Engineer: A tyrosine on one of the target's helices sits among several binder side chains at this site. The target is a PaaI family thioesterase from a Betaproteobacteria bacterium, and the design is an 84-residue minibinder.

Target: MGTFAACLDELDEGRAVISMPLSDRVTQQHGFFHGGTVGALADTACGYAALSMVPPGKAGLTAEYKINLISPADGDRLIAVGQVIKPGRMLMVCQGEVFVEKEGQRKKCAIALMTLFVMEGLSSI

Starting binder: RRFRIDNPELVLLEGPDGQIFSAGPAERGGEVVLLVKAGDVLLSLSRPRDAPEAERRAALRAFLEEIVERFGVDVDVDAFFARQ

Co-folded model of the target and the binder:
């Protein structure tokens, strides 16, 4: 089980921003971020964006998730942005975007789409 | 409704079958919130910010312990709260 350093930079109703610095744990052969790490960040950002709109006592369940890796993640930092584009009591759709930052410049490296259901959560604690 | 982030650090864990676990604190109005992703399941718990810290931590800890038990996540709960 591996632990990755990341930051929750922004959380508003239906929007989450998560960032992660480059490190040896998350890079591949040429110093690029692994596609799996890019995917994990997108997945988490979309999930937290959706969760920010889930009522107390309810939970979210990811029903479908797709990511397209559209350019190399060559840079110093990843930034994932999740945004709810269809809110609802029973169903939410979220859009994800991942950017890699290098020397102050940002380039989009992935896009994602997530569908999740709203369901009962854990019992009262 | 706006969230504030007092401790921005997230814990991201990759399980043996590639499932992602993450947990991170946030704040919303007068409440402290713990956001948890356990694979495909997303959960949160809020507690009043003005409640005693020991009570807030105990409630959030119990919440995380229940998630670990129900979903079989290999998370060191003590280590998680030591970092917060």

Analyst: That tyrosine is Y48. All structures here are computed, and each change in binding reflects how a model rates the predicted interface, with nothing measured.

Engineer: Each step alters the best design so far, the baseline. What does F3Y do in the binder's opening loop?

Analyst: F3 rests against the target's L11, D12 and S52. Predicted affinity is essentially unchanged, so the baseline stays. Tyrosine keeps those contacts and hydrogen-bonds to the S52 backbone, suggesting that the ring matters more than the hydroxyl.

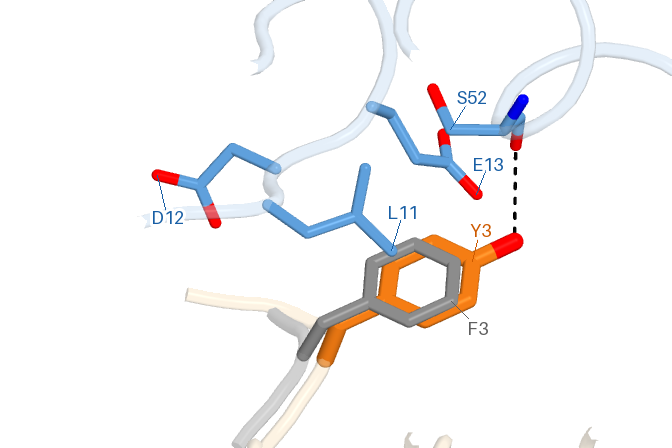
F3Y beside target L11, D12, E13 and S52, with the old side chain gray, the new one orange and the target's residues blue. These views use one predicted model apiece and draw its polar contacts as dashes; a bond that most other predictions lack is treated as absent in the text.

Engineer: And P8R, further along that loop?

Analyst: P8 makes a backbone hydrogen bond with the target's L8. The swap is expected to reduce affinity and is dropped. Arginine keeps the bond and adds a salt bridge to target D9, but perhaps that cannot replace proline's stiffening of the loop.

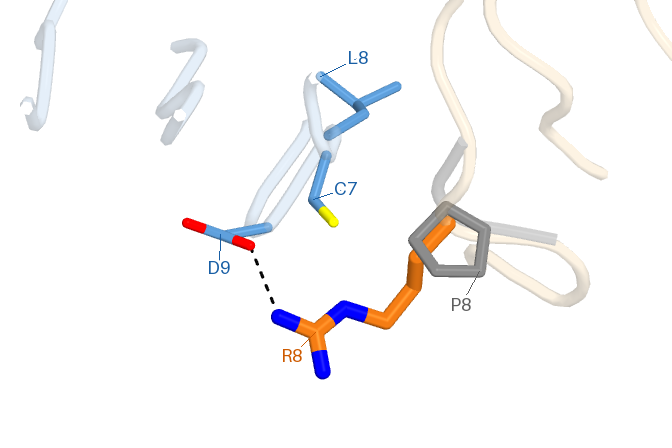
P8R with target C7, L8 and D9.

Engineer: What about L43P in the binder's fourth strand?

Analyst: L43 lies against the target's A59 and L122. This is a predicted loss, so leucine stays. Proline only grazes those residues and L51, and the binder's D40 loses a hydrogen bond to target T62. Proline probably fills the space poorly and disturbs the strand.

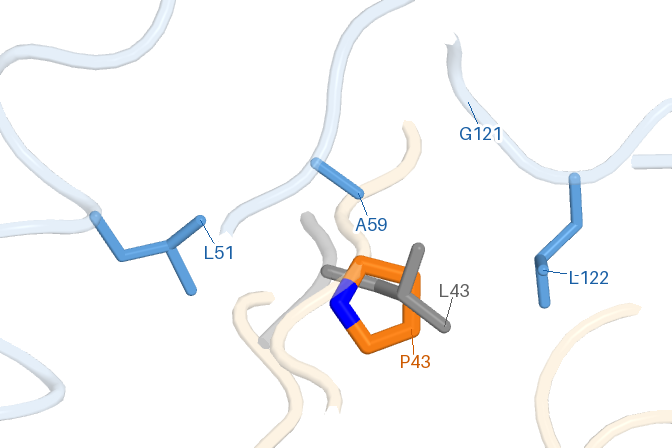
L43P with target L51, A59, G121 and L122.

Engineer: How does E14I fare in the first strand?

Analyst: E14 contributes just a backbone hydrogen bond to the target's G2. The swap is expected to enhance affinity and joins the baseline. Isoleucine retains the bond and reaches target M1, F4 and A40, a nonpolar patch that likely suits it better than a charged side chain.

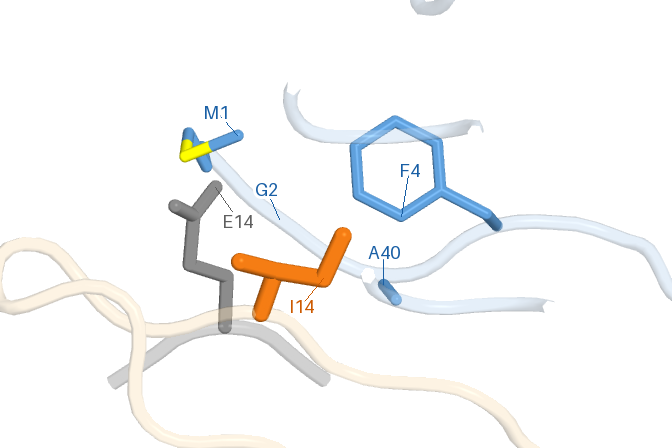
E14I with target M1, G2, F4 and A40.

Engineer: Next door, what happens with L13F?

Analyst: In this baseline L13 touches the target's G2. The result is a predicted loss, and the swap is discarded. Phenylalanine touches both G2 and T3, so the contacts offer no clear explanation.

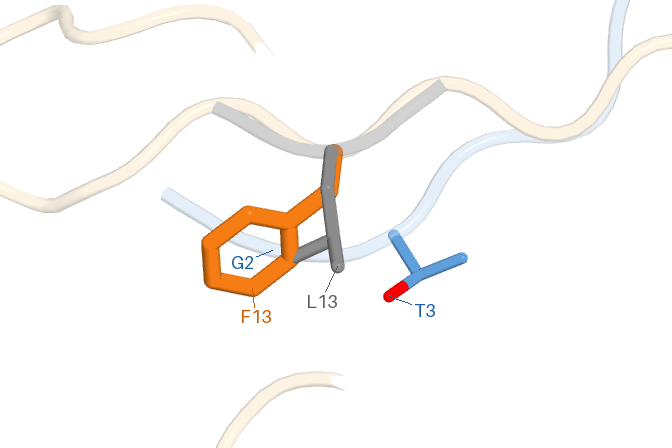
L13F with target G2 and T3.

Engineer: Back in the opening loop, what about F3V?

Analyst: This replaces the ring that meets target L11, D12 and S52. Affinity is expected to fall, so F3 remains. Valine finds no lasting contact with the target. Since tyrosine is tolerated, the position probably needs the reach of an aromatic ring.

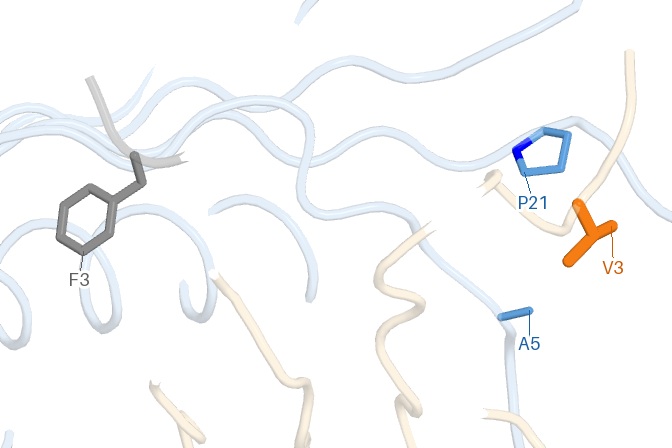
F3V with target A5 and P21, the old binder overlaid on the new pose.

Engineer: What does R1G do at the binder's tip?

Analyst: R1 by now only brushes the target's D12. The swap brings a predicted gain and is carried forward. Glycine's backbone hydrogen-bonds to target E13, while the binder's S22, K37 and L42 gain contact with Y48. Shedding a little-used side chain may let the chain end settle closer.

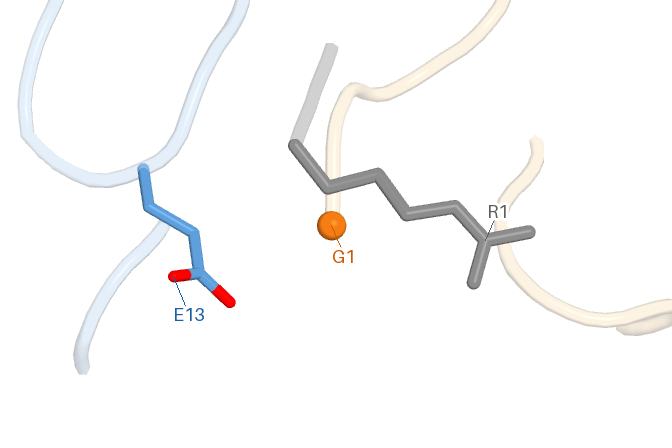
R1G with target E13.

Engineer: And L13F on this new baseline?

Analyst: Here L13 leans on the target's T3. The predicted loss is large, and leucine is kept. Phenylalanine again meets G2 and T3, but the binder's S22, K37 and L42 lose their packing against Y48. The ring may fit awkwardly in both backgrounds.

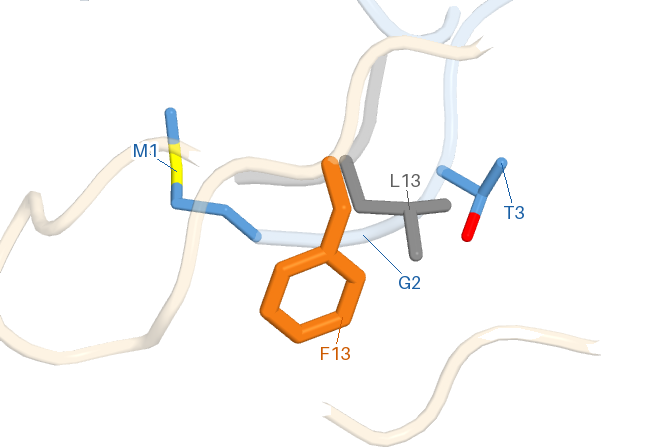
L13F with target M1, G2 and T3.

Engineer: How about L43I?

Analyst: The leucine still contacts target A59 and L122. Isoleucine is expected to reduce affinity, leaving the baseline as it is. It keeps both partners and adds G121, yet the same packing against Y48 disappears. Branching next to the backbone may shift how the strand sits.

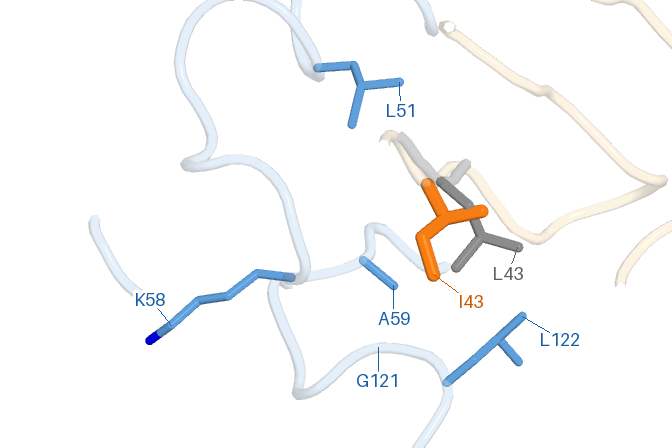
L43I with target L51, K58, A59, G121 and L122.

Engineer: What comes of V33R in the third strand?

Analyst: V33 has no consistent contact with the target. This step gives a predicted gain, and R33 enters the baseline. Arginine just skims target L51, S52, V54 and P56. Elsewhere, the binder's R2 gains a backbone hydrogen bond to target D12, while some Y48 contacts vanish. The benefit may be indirect, and its source is unclear.

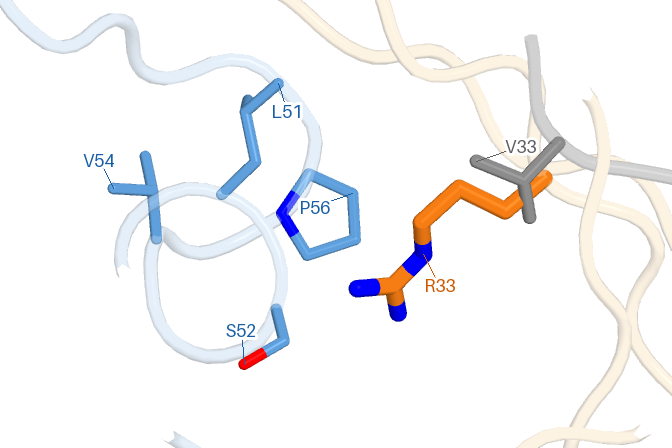
V33R with target L51, S52, V54 and P56.

Engineer: And R28A in the second strand?

Analyst: R28 lies against the target's E13 and forms a salt bridge with it. The swap is expected to reduce affinity sharply and is set aside. Alanine makes no stable contact, so losing that charge pair is the likely cause.

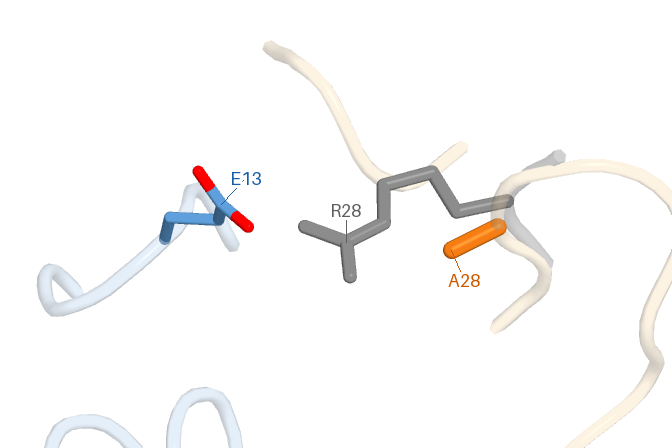
R28A with target E13.

Engineer: What about S44L in the fourth strand?

Analyst: S44 lightly touches the target's L51, P56 and G57. A large predicted loss follows, so serine stays. The leucine variant cannot be placed reliably on the target, which leaves no contacts to interpret. Crowding is one possibility.

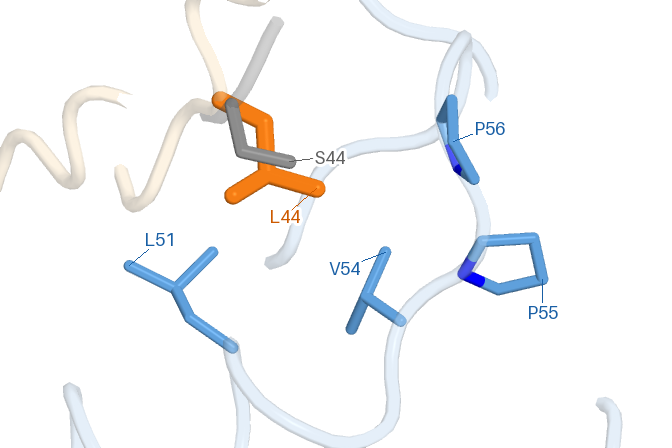
S44L with target L51, V54, P55 and P56.

Engineer: What does L43D do beside it?

Analyst: It replaces the leucine lying against target A59 and L122. Expected affinity drops steeply, and the baseline holds. Aspartate touches A59 and hydrogen-bonds to the L122 backbone, but puts a charge on a nonpolar surface. Together with proline and isoleucine, it suggests that both leucine's shape and its hydrophobicity count.

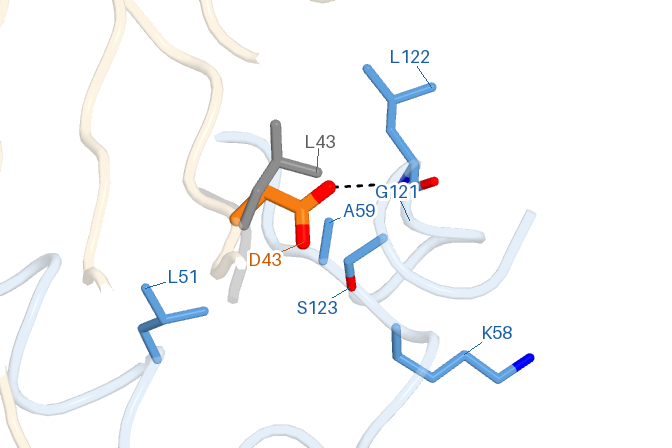
L43D with target L51, K58, A59, G121, L122 and S123.

Engineer: How does L12I fare in the first strand?

Analyst: L12 shares a backbone hydrogen bond with the target's F4 and nestles against F4 and A6. This is a large predicted loss and is not kept. Isoleucine preserves the bond and the A6 contact but loses the packing against F4, while the binder's L10 slips off target C7 and L8. The altered branching probably loosens this whole stretch.

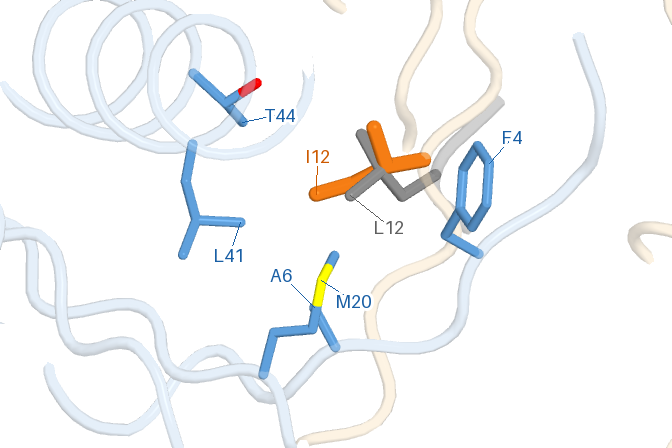
L12I with target F4, A6, M20, L41 and T44.

Engineer: And P8S?

Analyst: Here P8 touches the target's C7 as well as bonding to the L8 backbone. Serine is expected to reduce affinity greatly, so proline remains. The bond survives, but the C7 contact goes. As with arginine, a more flexible loop may be the cost.

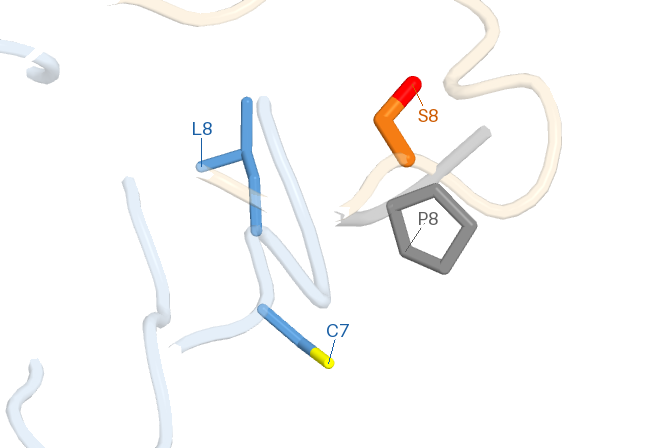
P8S with target C7 and L8.

Engineer: What happens with G24L in the second strand?

Analyst: G24 makes only glancing contact with the target's Y48. Predicted affinity stays about level, and glycine is retained. Leucine reaches target L8 and Y48, but the binder's L10 loses C7 and L8. With other contacts shifting too, the gains and losses may cancel.

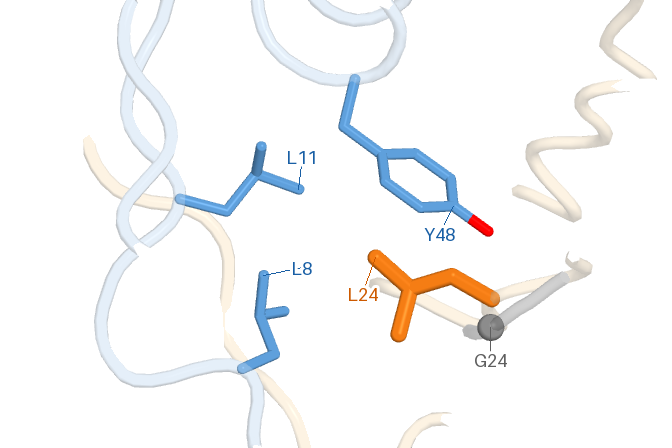
G24L with target L8, L11 and Y48.

Engineer: Which design comes out best overall?

Analyst: The one carrying R1G/E14I/V33R, which shows a large predicted gain over the start and a confidently modelled interface.

Final binder: GRFRIDNPELVLLIGPDGQIFSAGPAERGGEVRLLVKAGDVLLSLSRPRDAPEAERRAALRAFLEEIVERFGVDVDVDAFFARQ

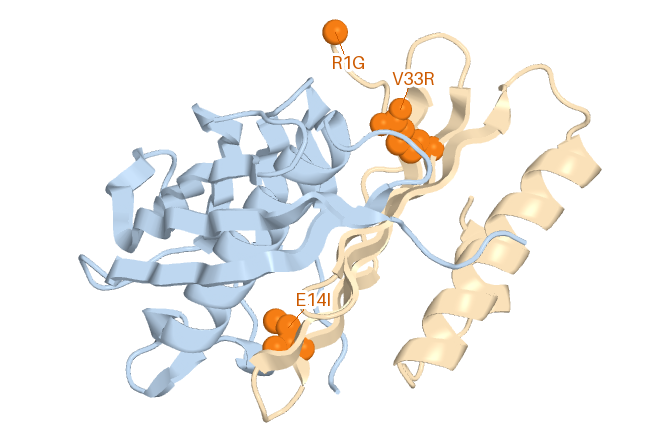
The final complex, with the target pale blue, the binder pale orange and the side chains that differ from the start as orange spheres.

Engineer: So what does this target want from a binder?

Analyst: The predictions favor backbone pairing along the target's N-terminal stretch, through binder positions 1, 3, 8, 10, 12 and 14. There they prefer glycine at 1, an aromatic ring at 3, proline at 8, leucine at 12 and 13, and isoleucine at 14 against the target's F4 and A40.

Across the sheet, they favor arginine at 28 to pair with target E13, leucine at 43 against target A59 and L122, serine over leucine at 44 and, for less clear reasons, arginine at 33. The modelled interface also rests on binder positions left unvaried: L10, S22 and L35 surround Y48, K37 pairs with target D43, and D40 and L42 bond to the backbone of target T62 and G60.

The predictions argue against shrinking the side chains at 3 or 28, replacing the proline at 8, adding bulk at 13 or 44, and putting charge or proline at 43. Even isoleucine is a poor predicted substitute for leucine at 12 and 43, and an extra hydrogen bond or salt bridge does not by itself bring a predicted gain.